# Shaping a minibinder for an Aureispira DUF177 domain-containing protein

The target, a DUF177 domain-containing protein or one domain of it: MKALKTFTINFASLADGEHLFDYQINNKFFKNFEAALVQKGNIEVKLSLVKFLDSLELNFIFQGTVVTACNICTEDFDFPVEGADQILIKLVSEIPKQEDEFDIVYMKEGISSINIAEMLYEMLMLSIPIRTVHPTNEEGKYICNPEMLKYLEINEDIEASDQEANDGDNINPIWDELKKLK

The starting minibinder, 64 residues long: SHIVFRRRMERIIREQGPELSDAELRERVESPASKLLQFPGGREVYQEIMEALEAFQARKAAAQ

Folding the sequences together gives this model.
């Protein structure tokens, strides 16, 4: 599958300074990760790579959606994700066994490319809360599966029509016939 | 592997750990890191993160 190759950056051929990249994360991207957390989505990624002689500064901005299950109704829905992150990479002759600079990722000097796919996947996973639910309406009620909402409304309409004497009493002629059979 | 998870959890420990109680810090670290448990190979990284948390908390307790 080509998805992982398109996330490889051959930085050795780049001049020093800033370089801009655009990526699209789609369902094909997620197939490269066996984890079951997220399998589908559509996310736009913008990357600024700033190259120096011995370092790379990666500045990511992403926005889009992932498909995840609602913790209330169990239905999948498009959950919005967005974020930004910066990853500082220092190219070194020997990778430190204990890293003093926690914000710095050390990589062996002499490499010519880096693949950002795993970094992006992790950024997306960290942008998703542990519990995901459909949005609520202005009254604080969850806007869940339309089929479930329709079922609840049907049950409420039945109870309301039993109590509604003055509005729509005779909308349904069959209802009137049933009352006579009593 | 799992560079972003490791970096973020260890940053939280270092930067927020001195100011948070042990329980608050654990919540900030364990809840996000638990997502790793659903990945093949993620349990090892999760355990490393939790060991780093426990080591920080032991050092903090010893320093008072």
């Amino acid at each position: 599958m080509k998805a992982l190759k398109t996330f490889t950056i051959n930085f050795a051929s780049l001049a020093d300074g800033e370089h801009l990249f655009d990526y699209q994360i789609n369902n094909k991207f997620f197939k490269n990760f066996e984890a079951a957390l997220v399998q589908k989505g559509n996310i736009e990624v913008k990357l600024s790579l700033v190259k120096f002689l011995d370092s790379l500064e990666l500045n990511f901005i992403f926005q889009g959606t992932v498909v995840t299950a609602c913790n209330i109704c169990t239905e999948d829905f498009d959950f919005p994700v967005e974020g930004a992150d910066q990853i500082l990479i220092k190219l070194v002759s020997e990778i430190p066994k204990q890293e003093d600079e926690f914000d710095i990722v050390y990589m062996k000097e002499g490499i010519s490319s880096i693949n950002i796919a795993e970094m992006l996947y992790e950024m997306l996973m960290l942008s998703i809360p542990i519990r995901t639910v459909h949005p609520t309406n202005e009254e604080g009620k969850y806007i869940c599966n339309p089929e479930m909402l329709k079922y609840l409304e049907i049950n409420e309409d039945i109870e309301a029509s039993d109590q509604e004497a003055n509005d729509g009493d005779n909308i349904n002629p069959i209802w009137d016939e049933l009352k006579k059979l009593k | 592997s799992h560079i972003v998870f490791r970096r973020r959890m260890e940053r939280i420990i270092r930067e927020q750990g001195p100011e948070l109680s042990d329980a608050e810090l654990r919540e900030r670290v364990e809840s996000p890191a638990s997502k790793l448990l659903q990945f093949p190979g993620g349990r090892e990284v999760y355990q490393e993160i939790m060991e780093a948390l426990e080591a920080f908390q032991a050092r903090k307790a010893a320093a008072q």

The binder's first helix lies against target M119, E122, M123 and L126, and its arginines pair with the acidic target residues D85 and D103. Its second helix meets target L37 and the backbone of M125 and I128. All structures and binding outcomes here are computed rather than measured, and may be mistaken.

## The first helix

Does the R11Y variant gain or lose predicted affinity? It loses a great deal. Binder R11 forms a salt bridge with target D103, which neutral tyrosine cannot reproduce. The variant has no reliable bound arrangement, suggesting that this charge pair helps position the helix.

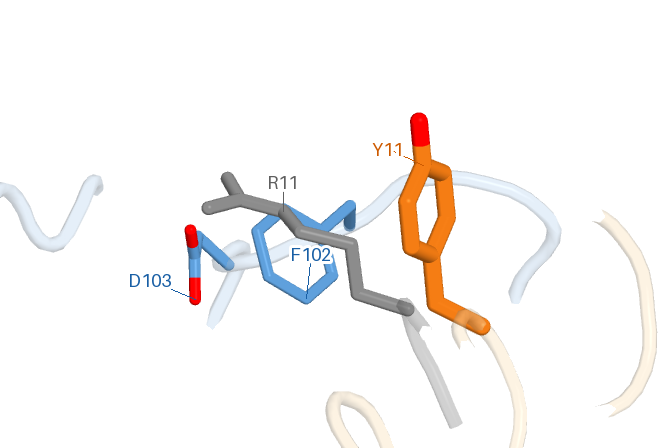
R11Y beside target F102 and D103, with the old side chain gray, the new one orange and target residues blue. Each close-up shows one of several predicted models, with close polar atoms joined by dashes; the text follows the consensus of the predictions, so the two can differ.

Which way does H2K/V4L shift affinity? Sharply downward, in the prediction. Binder H2 hydrogen-bonds to target E122, while V4 nestles against target M119, E122 and M123. Leucine may be too large there, but the variant cannot be placed with confidence, and either substitution could be responsible.

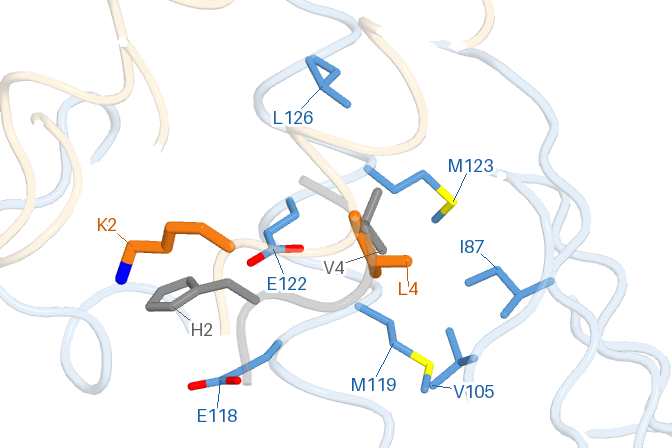
H2K/V4L near target M119, E122 and M123.

Does R7Y/R11Q bring stronger binding than the working design, still the starting sequence? No, modelled binding is far weaker. Binder R7 and R11 give up their salt bridges to target D85 and D103, and no convincing complex emerges. Losing R11 is again a plausible cause, though the tyrosine may contribute.

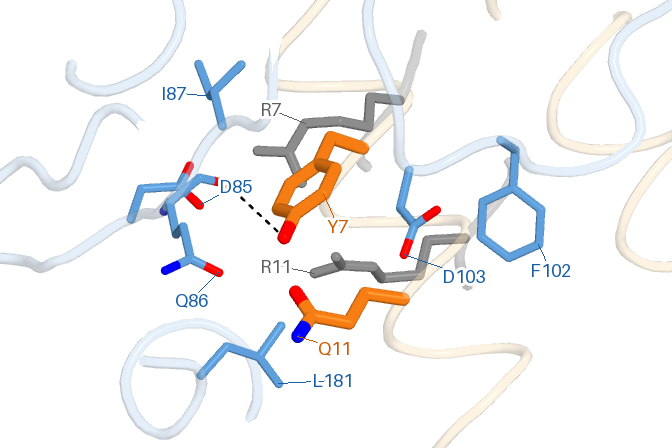
R7Y/R11Q with target D85, F102 and D103.

## Around target L126 and F102

Is P32Q an upgrade? Yes, a predicted upgrade, and it becomes the working design. Proline in the binder's second helix only grazes target L126, whereas the longer glutamine rests against it. That closer fit may be what helps in this sequence.

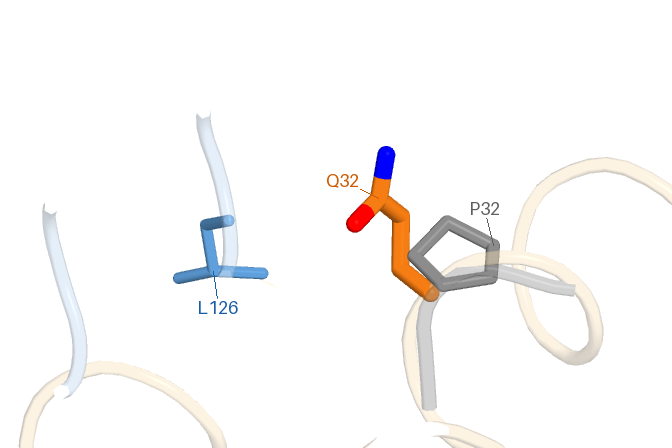
P32Q next to target L126.

How would you characterise the outcome of I3F/R7M/S31G? Computed binding improves, and all three substitutions carry forward. Binder I3 contacts target V105, but F3 spreads across I87, F102, D103 and I104 as well. Binder M7 gives up arginine's bonds to target D85 and Q86, lying against F102 and D103. G31 largely loses serine's contact with target I130, while neighbouring Q32 gains a hydrogen bond to the target's I128 backbone. The broad aromatic contact is an appealing explanation, though this variant does not isolate it.

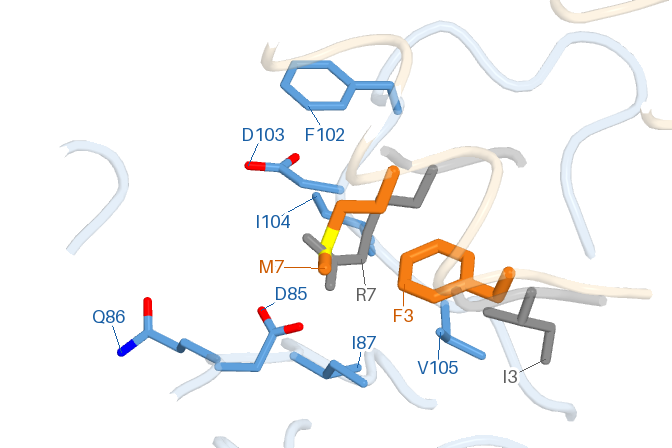
I3F/R7M among target D85, I87, F102, D103, I104 and V105.

Does R8H/E10L improve binding, or is it a liability? It improves predicted binding, and both substitutions stay. Binder H8 replaces arginine's salt bridge to target D85 with a hydrogen bond and still touches target L126. L10, like the glutamate before it, leans on target F102. A nonpolar side chain probably suits that ring better, but either change could supply the gain.

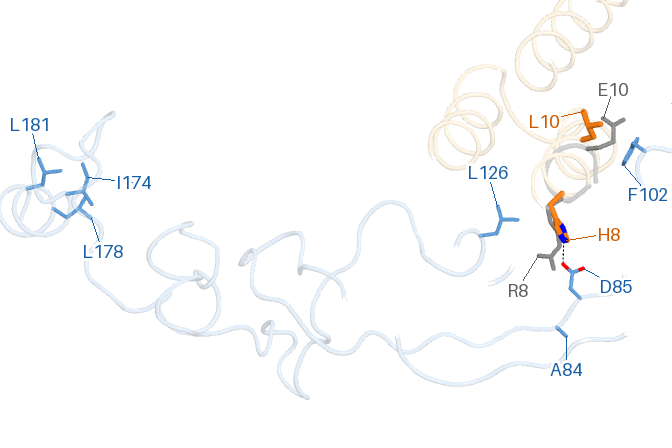
R8H/E10L with target D85, F102, L126 and L178.

Is affinity gained or lost with F5D/L10F? Much is predicted to be lost. Binder F5 covers target E122, M125 and L126, so aspartate would remove a hydrophobic surface and put negative charge beside a glutamate. The larger F10 might also crowd target F102. Without a dependable bound structure, both ideas remain inferences.

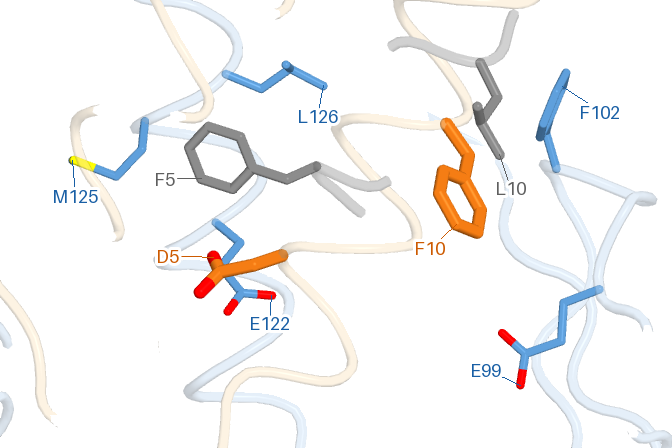
F5D/L10F near target F102, E122, M125 and L126.

## The flanks of the site

In which direction does F39M/V45A move affinity? Upward, by prediction, and the pair joins the working design. In a binder loop, M39 keeps phenylalanine's contact with target Y121 but drops the one with target L37. Position 45, in the third helix, has no lasting target contact as either residue. These contacts do not explain the gain.

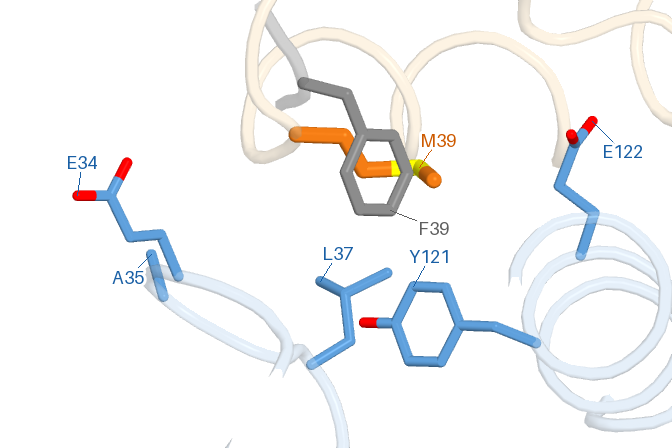
F39M beside target L37 and Y121.

Does L10G bind more strongly than the working design? No, computed binding weakens, so leucine stays. Glycine scarcely reaches target F102, and the binder shifts, with F3 leaving target I87, D103 and I104 for M119 and E122. Leucine may hold the helix in place through both its packing and its greater helical preference.

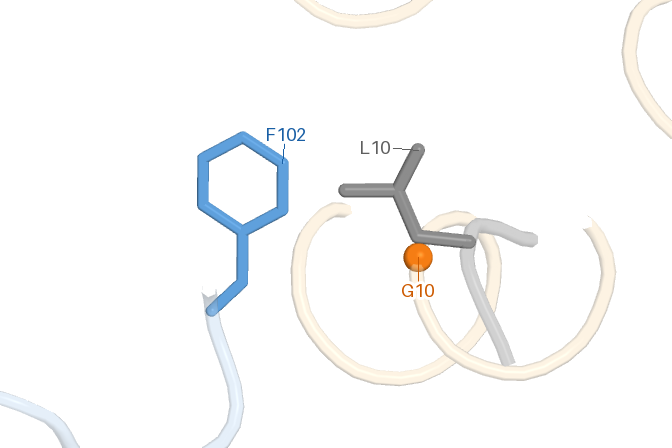
L10G next to target F102.

Would you call Q32P an upgrade? More of a sidegrade in the prediction, and Q32 is retained. Restoring proline loosens contact with target L126 and removes the hydrogen bond to I128. Meanwhile, binder M7, M39 and P40 pick up target I87, L37 and E34, respectively, which may compensate. Glutamine's earlier advantage seems to depend on the surrounding sequence.

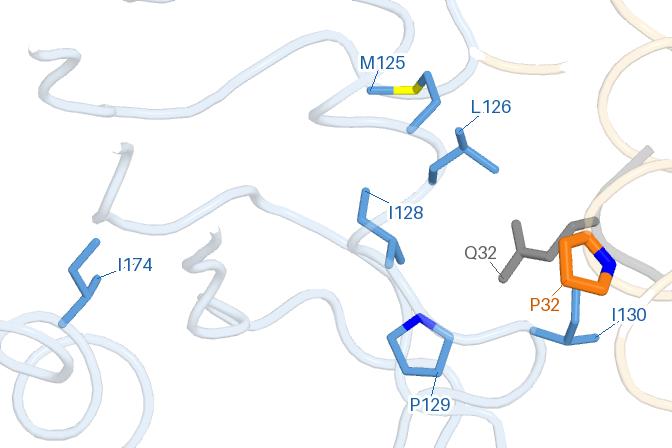
Q32P with target L126, I128 and I130.

What is the binding outcome of I12L/R14Y/E27L? Modelled binding is about unchanged, and the working design stands. Binder Y14 lies against target F102 as arginine does. Position 12 loses a faint contact with target I174, and position 27 gains one with target I130. So little changes at the interface that a neutral result seems reasonable.

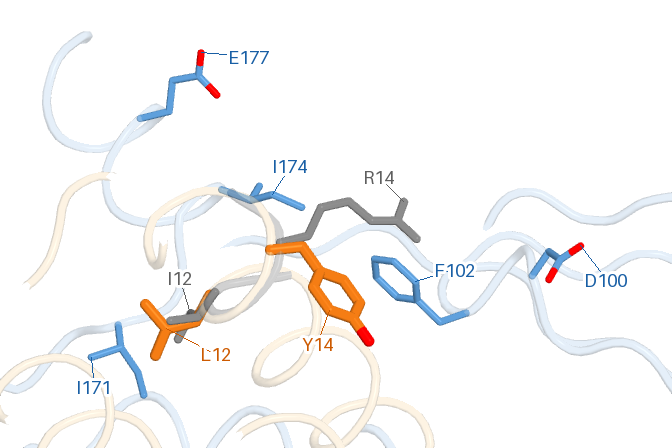
I12L/R14Y near target F102 and I174.

## Contacts along both helices

Is F3L/Q16I/Q32G a help or a liability? A serious liability for predicted binding. Of the target patch under binder F3, leucine keeps only V105, though it adds a backbone hydrogen bond to target E122. G32 loses the bond to target I128, I16 reaches target E177, and binder E15 comes near the like-charged target D103. Since proline is tolerated at 32, the missing aromatic ring is a likely cause, although glycine could also loosen the second helix.

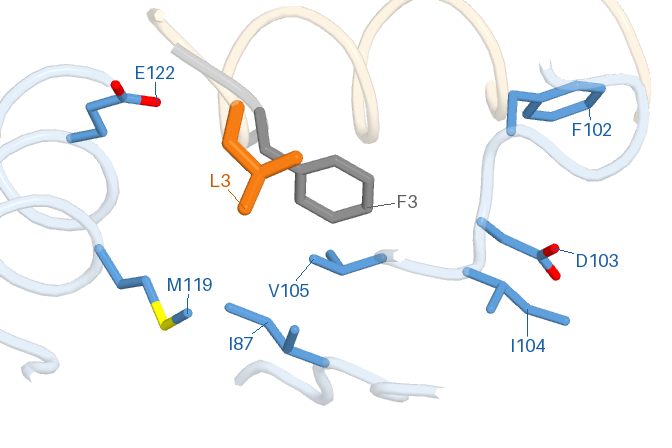
F3L among target I87, F102, D103, I104 and V105.

Does the Q38K variant gain affinity or lose it? Neither, as predicted affinity stays about level, and Q38 remains. Both side chains rest on target L37, probably through their methylene groups, leaving the added charge little to do.

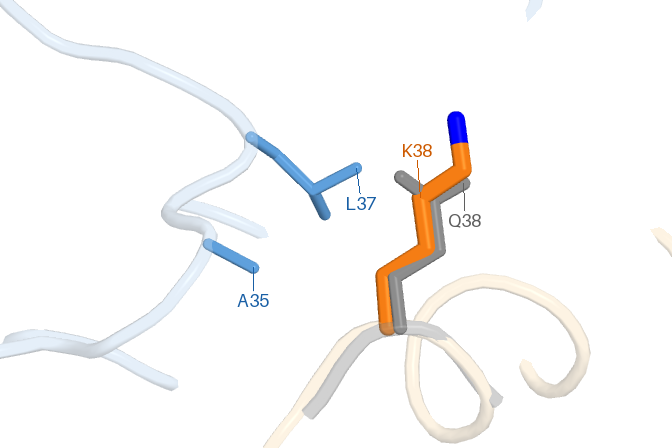
Q38K beside target A35 and L37.

Where do you expect M7H/K35M to send affinity? Far downward, according to the prediction. Binder K35 hydrogen-bonds to the target backbone at M125 and I128. Methionine touches target L37 and M125 but cannot donate those bonds, and binder Q32 also loses its hold on target L126 and I128. H7 gains a hydrogen bond to the target's F102 backbone. Losing lysine's amino group looks the likelier cause, though histidine is not ruled out.

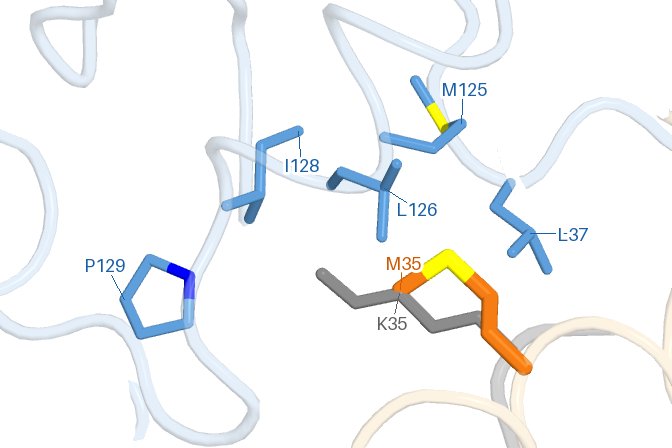
K35M with target L37, M125 and I128.

Does F5L/L10R/K35R bring stronger binding than the working design? No, binding is expected to be much weaker, and no trustworthy placement is found. Binder L5 offers less surface to target M125 and L126, R10 puts a charge where leucine meets target F102, and R35 may not fit lysine's backbone site. Their separate effects cannot be told apart.

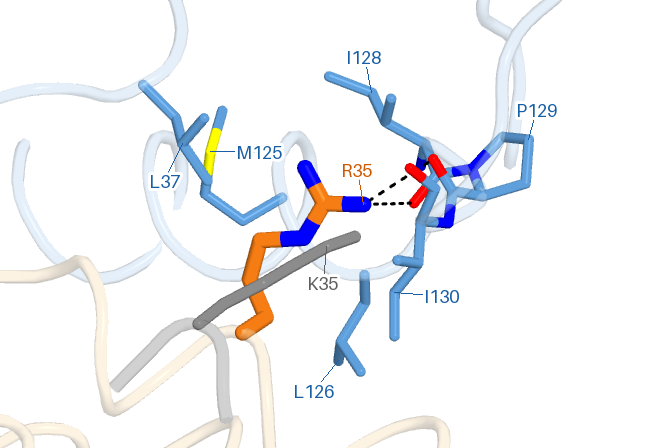
K35R near target L37, M125 and I128.

## The whole interface

The best design carries I3F/R7M/R8H/E10L/S31G/P32Q/F39M/V45A and is predicted to bind far better than the start, with a confidently modelled interface.

Its sequence: SHFVFRMHMLRIIREQGPELSDAELRERVEGQASKLLQMPGGREAYQEIMEALEAFQARKAAAQ

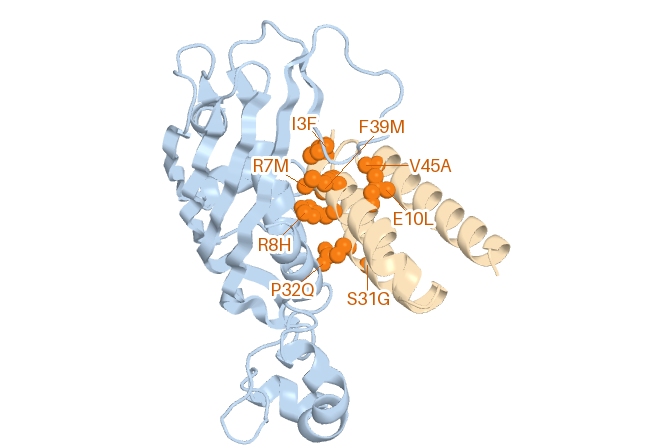
The final complex, with the target pale blue, the binder pale orange and side chains that differ from the start as orange spheres.

The predictions favor a first helix that presents hydrophobic side chains: an aromatic ring at 3 for target I87 and F102 through V105, compact valine at 4 against M119 and M123, phenylalanine at 5 over M125 and L126, and leucine at 10 on F102. They also favor specific polar partners, with binder R11 paired to target D103, H8 bonded to target D85, and K35 donating hydrogen bonds to the target backbone at M125 and I128.

Binder positions 14 and 38 appear more forgiving, position 32 accepts glutamine or proline in the later design, and arginine is dispensable at 7 and 8. The clearest things to avoid are tyrosine at 11 and glycine at 10. Variants with several substitutions also argue, less directly, against shrinking the rings at 3 and 5, placing an acid at 5, enlarging V4 or replacing K35.